Engineer: The target is an archaeal Rieske domain-containing protein: MPRLAKVAAVEEISPGEMKSFEIDGRQILVANVEGKYYAMDALCSHDFWDLSEGTLEGNKVVCPGHAAVWNLETGTAEFDEELKPLTTYKIFVREGFVYLELD

The starting minibinder is: SLRGLYRILRRIYEDLRDKLRDAGFRRQADQLERAFDRFERAYNRGLRLRDVERYRDAVEEVRDEIRDEHLRREIAMDIRAIFRLLDALRRLLQ

Structure prediction before any mutation:
């Protein structure tokens, strides 16, 4: 049964911003792309940089390590070699708060 | 953002420069440093597409001057990362 985790108030993550949250022992990136929220594992699978320390470019995140480009919708990367995909999470807004759906 | 991409690009440039120096390729490291200094000044004044293209050309020139196969392998990831960042900057400036 999925569990819901309250992450933040919508005001805590403005459009164009992303932040990393620790939820159930996981580091999870939450990004606001023009009012739409995305959630994905925060640690780059190549070098374990926190992707929230990178830069948000549309629906993609550029990793601060070696500029791997992670797609927030698919959890896949553009990089020199194939990288293990990151988990994406269902995320929604309810009553002014951002929620994650955890397995 | 332009600032976020620049910050990452600067750090990777510094890593590449240091790798070249540590491997005894000081002339190429100085060449790269001069190219990045020009790029940084352009960034501070208002980055243009021409500045991105110029820096890409300079990085390619430095890469092409490294004939040591081991060093070329060691710096390849840094150089491709620089090119990915320059591509992102190009898209942002268009």
């Amino acid at each position: 049964m999925p569990r819901l985790a309250k992450v933040a108030a919508v005001e805590e993550i403005s459009p164009g911003e992303m932040k990393s949250f620790e939820i159930d022992g996981r580091q999870i990136l939450v990004a606001n792309v023009e009012g739409k929220y995305y959630a994905m594992d925060a640690l780059c699978s190549h070098d374990f940089w926190d992707l929230s320390e990178g830069t948000l470019e549309g629906n993609k995140v550029v990793c601060p390590g070696h500029a791997a480009v992670w797609n927030l919708e698919t959890g896949t990367a553009e990089f020199d070699e194939e990288l293990k995909p990151l988990t994406t999470y269902k995320i929604f807004v309810r009553e002014g708060f951002v929620y994650l759906e955890l397995d | 953002s332009l600032r976020g991409l620049y910050r990452i690009l600067r750090r990777i440039y510094e890593d590449l420069r240091d790798k070249l120096r540590d491997a005894g390729f000081r002339r190429q490291a100085d060449q790269l440093e001069r190219a990045f200094d020009r790029f940084e000044r352009a960034y501070n004044r208002g980055l243009r597409l021409r500045d991105v293209e110029r820096y890409r050309d300079a990085v390619e020139e430095v890469r092409d001057e490294i004939r040591d196969e081991h060093l070329r392998r060691e710096i390849a990831m840094d150089i491709r990362a620089i090119f990915r960042l320059l591509d992102a900057l190009r898209r942002l400036l268009q």

Analyst: Every structure and binding effect discussed here is a prediction, not a measurement.

Engineer: The binder's Arg11, in helix 1, hydrogen-bonds to the backbone of target Pro64 and Gly65. Good or bad for binding: arginine 11 to leucine?

Analyst: Bad, by a wide predicted margin, and no reliable binding pose emerges. Leucine's side chain cannot donate hydrogen bonds, so an anchor on that loop is probably lost. The starting design remains the template, the best so far.

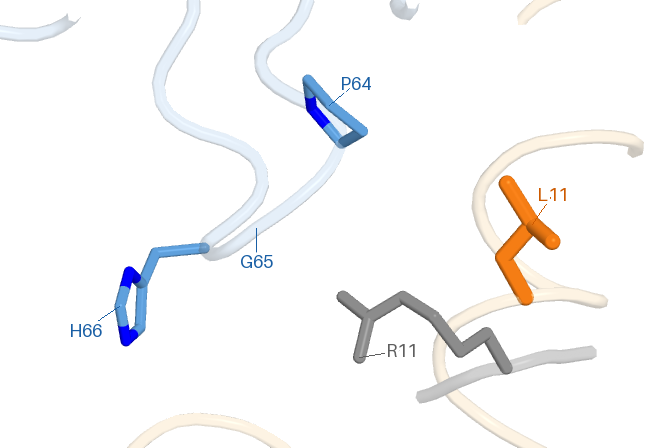
Arginine 11 to leucine, with the old side chain gray, the new one orange, and target Pro64, Gly65 and His66 blue. In every panel, a dashed line is a polar contact in that particular model; the discussion ignores those that don't recur across predictions.

Engineer: Binder Ala81, in helix 4, rests against target His66. Tell me whether alanine 81 to phenylalanine leaves binding better or worse than the template's.

Analyst: Far worse, in the prediction, with the binder's placement uncertain. The ring is probably too large for the space beside the histidine.

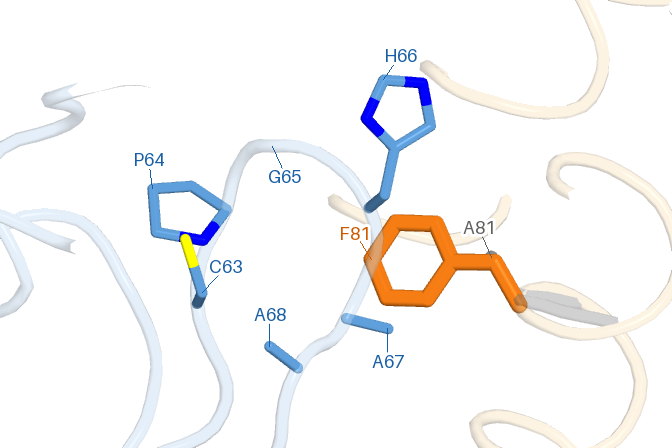
Alanine 81 to phenylalanine, laid onto the template's pose near target Gly65, His66 and Ala67.

Engineer: Binder Leu5, in helix 1, lies against Thr55 and Glu57 on a target strand. Can you tell me whether leucine 5 to proline damages the interface?

Analyst: Yes, binding likely suffers badly, and no convincing complex forms. Proline lacks the backbone amide hydrogen, so it may distort the helix as well as remove leucine's packing.

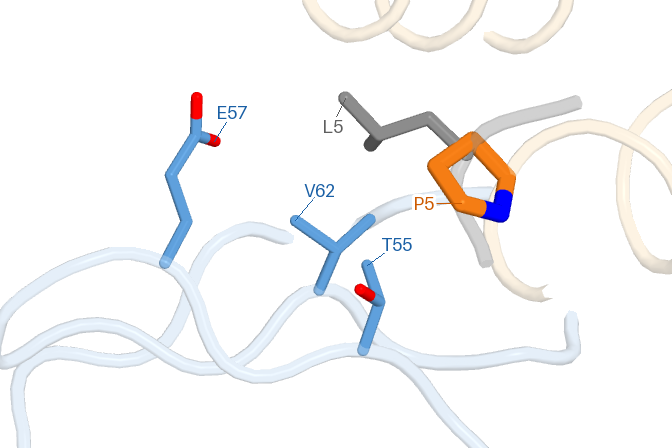
Leucine 5 to proline, beside target Thr55, Glu57 and Val62.

Engineer: Binder Ile8, in helix 1, touches target Gly54, Thr55 and Pro64. Classify isoleucine 8 to methionine as affinity-enhancing, affinity-reducing or neutral.

Analyst: Predicted to be strongly affinity-reducing, with no dependable pose. Both residues are hydrophobic, which suggests that isoleucine's compact, branched shape matters.

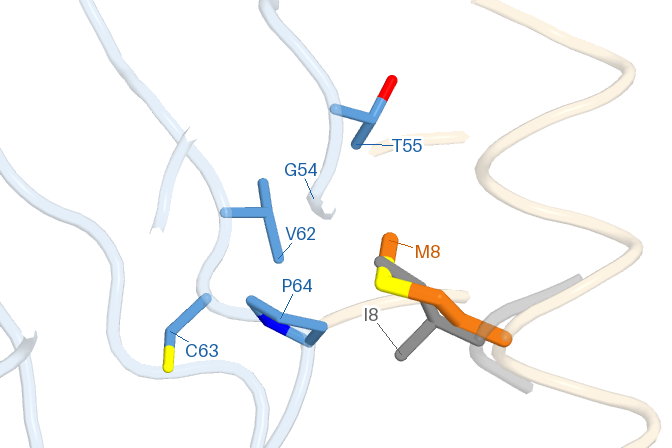
Isoleucine 8 to methionine, near target Gly54, Thr55 and Pro64.

Engineer: One turn along, binder Ile12 contacts target His66. Is the isoleucine 12 to methionine design going to bind worse?

Analyst: Yes, it is expected to. Methionine only grazes target Gly65, and the lost histidine contact may account for the decline.

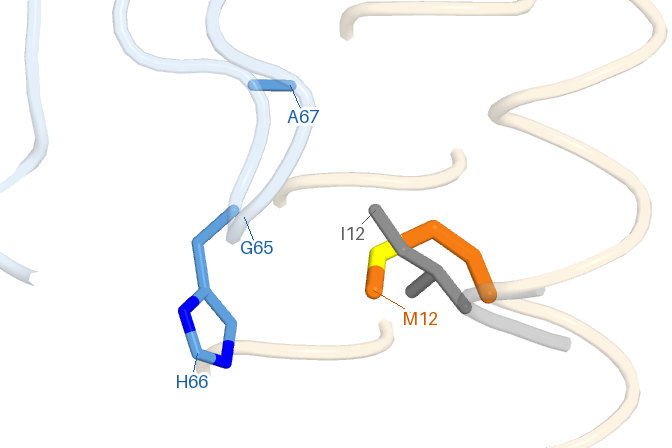
Isoleucine 12 to methionine, with target Gly65, His66 and Ala67.

Engineer: Back to binder Ala81, against target His66. Which better describes the alanine 81 to valine design: a stronger binder than the template, or a weaker one?

Analyst: A much weaker one, as modelled, and its docking is uncertain. Even two extra methyl groups seem to crowd this spot.

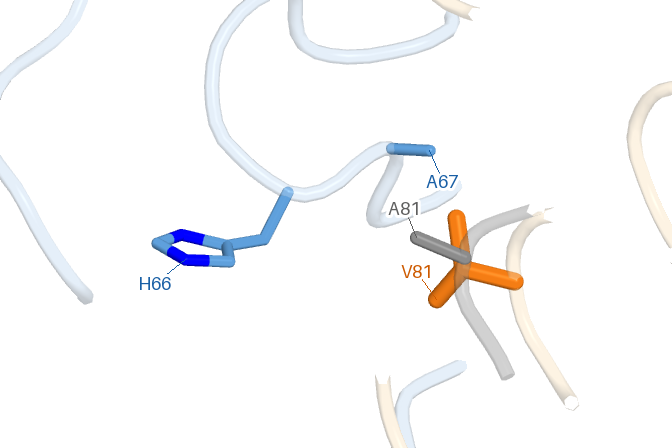
Alanine 81 to valine, beside target His66 and Ala67.

Engineer: Binder Arg80, in helix 4, lies against the target's Asp80 and forms a salt bridge with it. Good or bad for binding: arginine 80 to glycine?

Analyst: Good, according to the prediction. Glycine hardly reaches the aspartate, but binder Arg84 gains contacts with target Val69 and Glu78. Both arginines pair with that aspartate in the starting design, so removing one may let the other settle better. This design becomes the template.

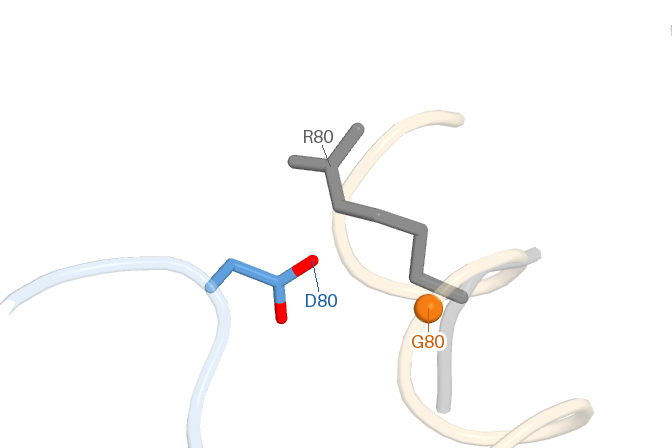
Arginine 80 to glycine, opposite target Asp80.

Engineer: Binder Met77, in helix 4, touches target His46, His66 and Phe79. Does methionine 77 to tyrosine leave binding better or worse?

Analyst: Neither; predicted binding looks about equal. Tyrosine trades target His46 for Asp80 and Glu81, hydrogen-bonding to the latter. Binder Asp78 gains a hydrogen bond to target His66, while binder Arg84 loses target Val69. Gains and losses may cancel, and the template keeps methionine.

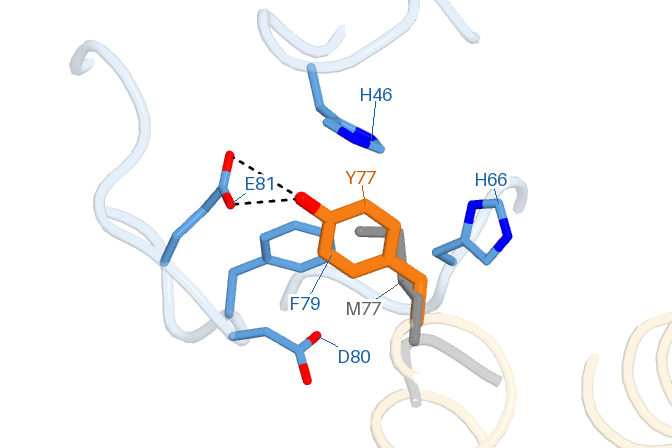
Methionine 77 to tyrosine, among target His46, His66, Phe79, Asp80 and Glu81.

Engineer: Binder Leu92, late in helix 4, just brushes target Glu57. Can you tell me whether leucine 92 to arginine damages the interface?

Analyst: No, it likely benefits binding. Arginine lies against the glutamate and forms a salt bridge with it. A long, positive side chain probably suits this acidic neighbour better, and the change joins Gly80 in the template.

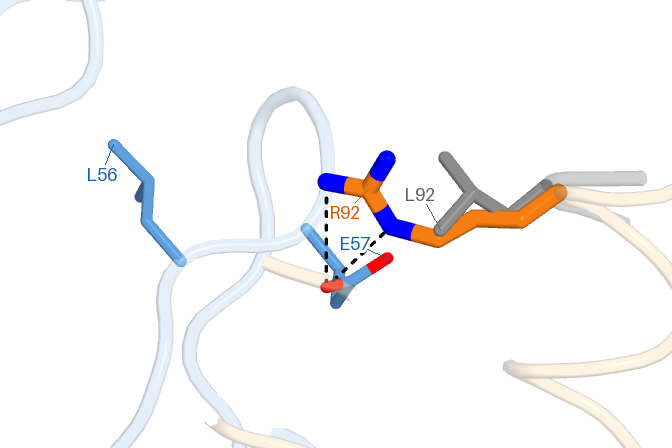
Leucine 92 to arginine, near target Leu56 and Glu57.

Engineer: Binder Ala81 still sits against target His66. Classify alanine 81 to asparagine as affinity-enhancing, affinity-reducing or neutral.

Analyst: Sharply affinity-reducing, as computed, with no trustworthy pose. Aromatic, branched and polar replacements all fare poorly here, pointing to size as the problem.

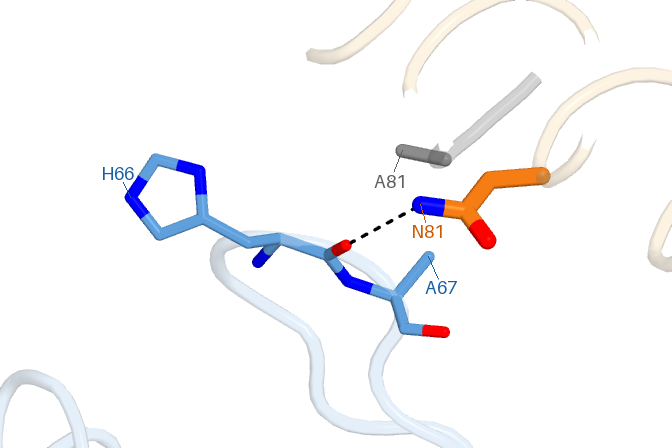
Alanine 81 to asparagine, beside target His66 and Ala67.

Engineer: Binder Leu5 contacts target Thr55 and Glu57. Is the leucine 5 to phenylalanine design going to bind worse?

Analyst: Yes, far worse by prediction. The ring keeps both contacts and adds target Val62. However, binder Arg84 loses its packing with target Val69 and Glu78, as does binder Arg92 with target Glu57. Extra bulk on helix 1 may shift how helix 4 sits.

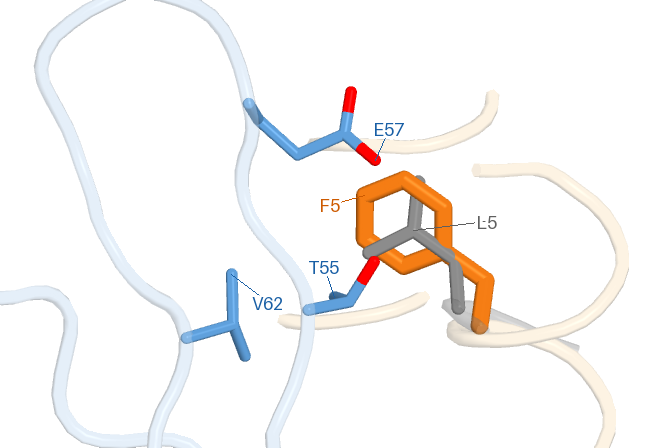
Leucine 5 to phenylalanine, with target Thr55, Glu57 and Val62.

Engineer: Take that same leucine on target Thr55 and Glu57. Does leucine 5 to valine make a stronger binder than the template, or a weaker one?

Analyst: A much weaker one is predicted. Valine touches only the glutamate, apparently being too short to reach the threonine as well. Leucine stays.

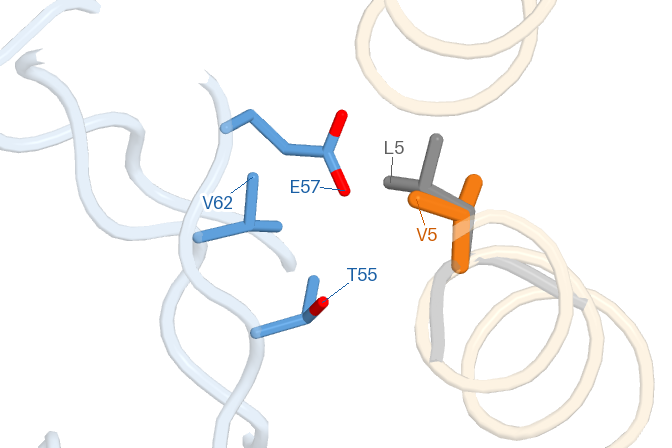
Leucine 5 to valine, near target Thr55, Glu57 and Val62.

Engineer: In the current template, binder Ile8 rests on target Gly54 and Pro64. Good or bad for binding: isoleucine 8 to tyrosine?

Analyst: Very bad, as modelled, and the binder cannot be placed with confidence. A large ring probably does not fit so near the target's backbone.

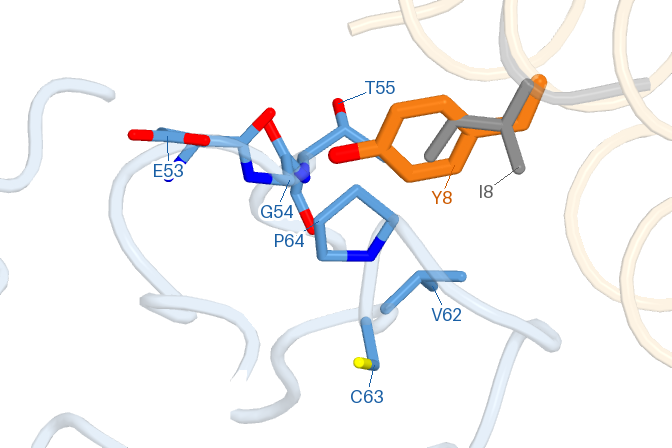
Isoleucine 8 to tyrosine, laid onto the template's pose near target Gly54, Thr55 and Pro64.

Engineer: Binder Ser1, in the loop before helix 1, hydrogen-bonds through its backbone to target Thr55, Leu56 and Glu57. Tell me whether serine 1 to asparagine leaves binding better or worse.

Analyst: Much worse, the prediction says. Asparagine keeps those bonds, and the only contact lost is between binder Arg84 and target Glu78. The contacts do not readily explain so large a drop.

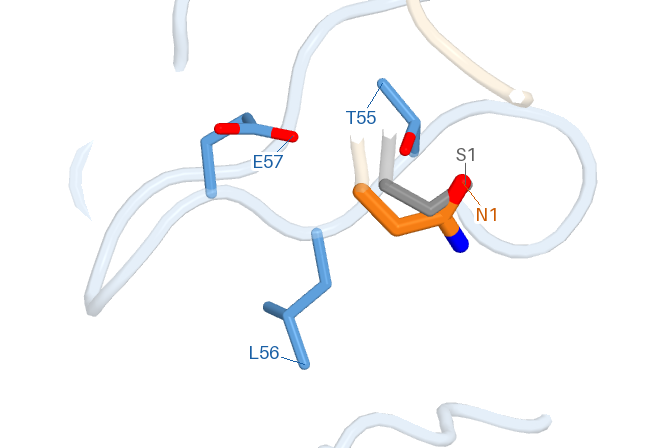
Serine 1 to asparagine, alongside target Thr55, Leu56 and Glu57.

Engineer: Return to binder Ile8, on target Gly54 and Pro64. Does isoleucine 8 to glutamine damage the interface?

Analyst: Yes, binding likely suffers greatly. Glutamine still touches target Pro64 and hydrogen-bonds to the backbone of Cys63, Pro64 and Gly65. But it leaves target Gly54, and binder Ser1 loses its bonds to the target strand. The new bonds may come at the cost of displacing the binder's N-terminus.

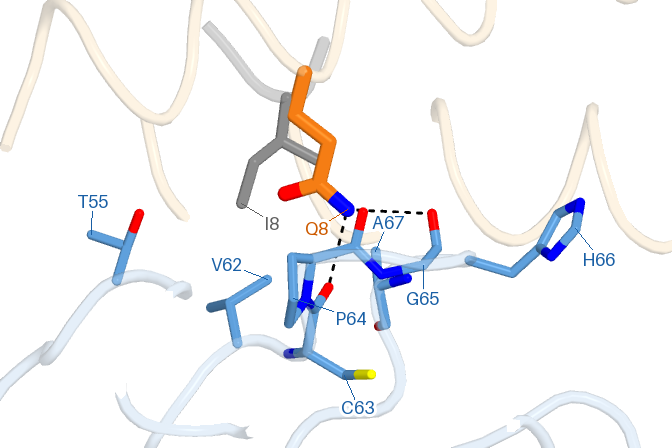
Isoleucine 8 to glutamine, near target Cys63, Pro64 and Gly65.

Engineer: Binder Arg92 has its salt bridge to target Glu57. Classify arginine 92 to tyrosine as affinity-enhancing, affinity-reducing or neutral.

Analyst: Expected to be heavily affinity-reducing. Tyrosine scarcely meets the glutamate, and binder Arg84 loses contact with target Glu78. Like the original leucine, tyrosine is uncharged, which supports the idea that the charge pairing matters.

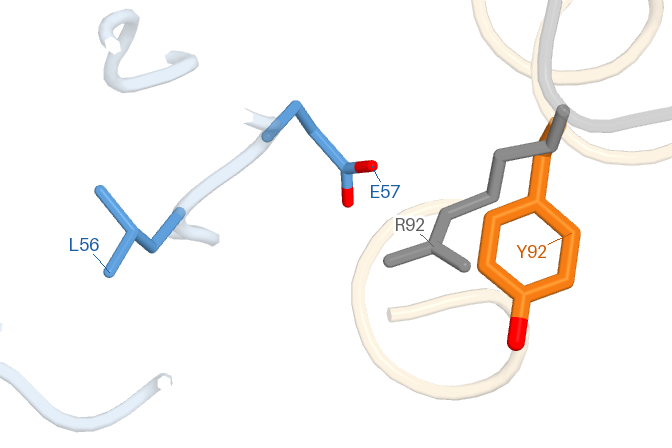
Arginine 92 to tyrosine, beside target Leu56 and Glu57.

Engineer: Which design is best overall?

Analyst: The one carrying arginine 80 to glycine and leucine 92 to arginine. It is predicted to bind far better than the start, with a confidently modelled interface: SLRGLYRILRRIYEDLRDKLRDAGFRRQADQLERAFDRFERAYNRGLRLRDVERYRDAVEEVRDEIRDEHLRREIAMDIGAIFRLLDALRRRLQ

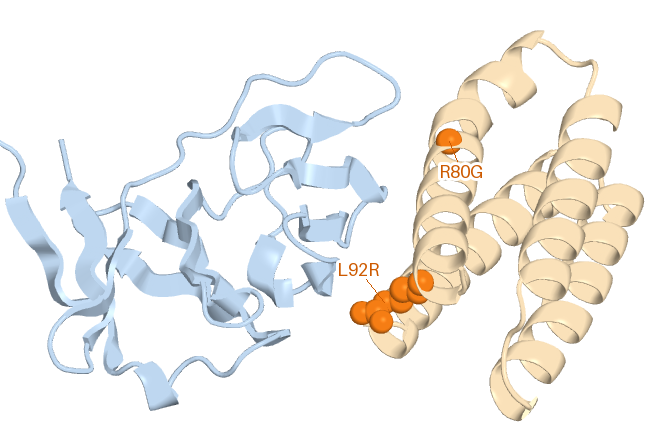
The final complex, with the target pale blue, the binder pale orange, and side chains that differ from the start as orange spheres.

Engineer: What does this target want from a binder?

Analyst: The predictions favor two helices fitted closely against the target's Thr55 to Glu57 strand and Pro64 to His66 loop. In and just before helix 1, they favor serine at binder position 1, leucine at 5, isoleucine at 8, and arginine at 11 to bond with the loop's backbone. Isoleucine is preferred to methionine at 12, though it is not among the final contacts.

On helix 4, they favor a small alanine at 81, glycine over arginine at 80, and a positive side chain at 92 facing target Glu57. Position 77 accepts methionine or tyrosine. Binder Arg7 and Arg84 bond to the target's backbone, Arg84 also pairs with target Asp80, and binder Leu85 touches target Ala67, but no design tests those positions directly.

The predictions disfavor anything larger at 81, proline in place of Leu5, reshaped side chains at 5 or 8, and uncharged replacements at 11 or 92. They also caution against gaining a local contact at the expense of established ones elsewhere.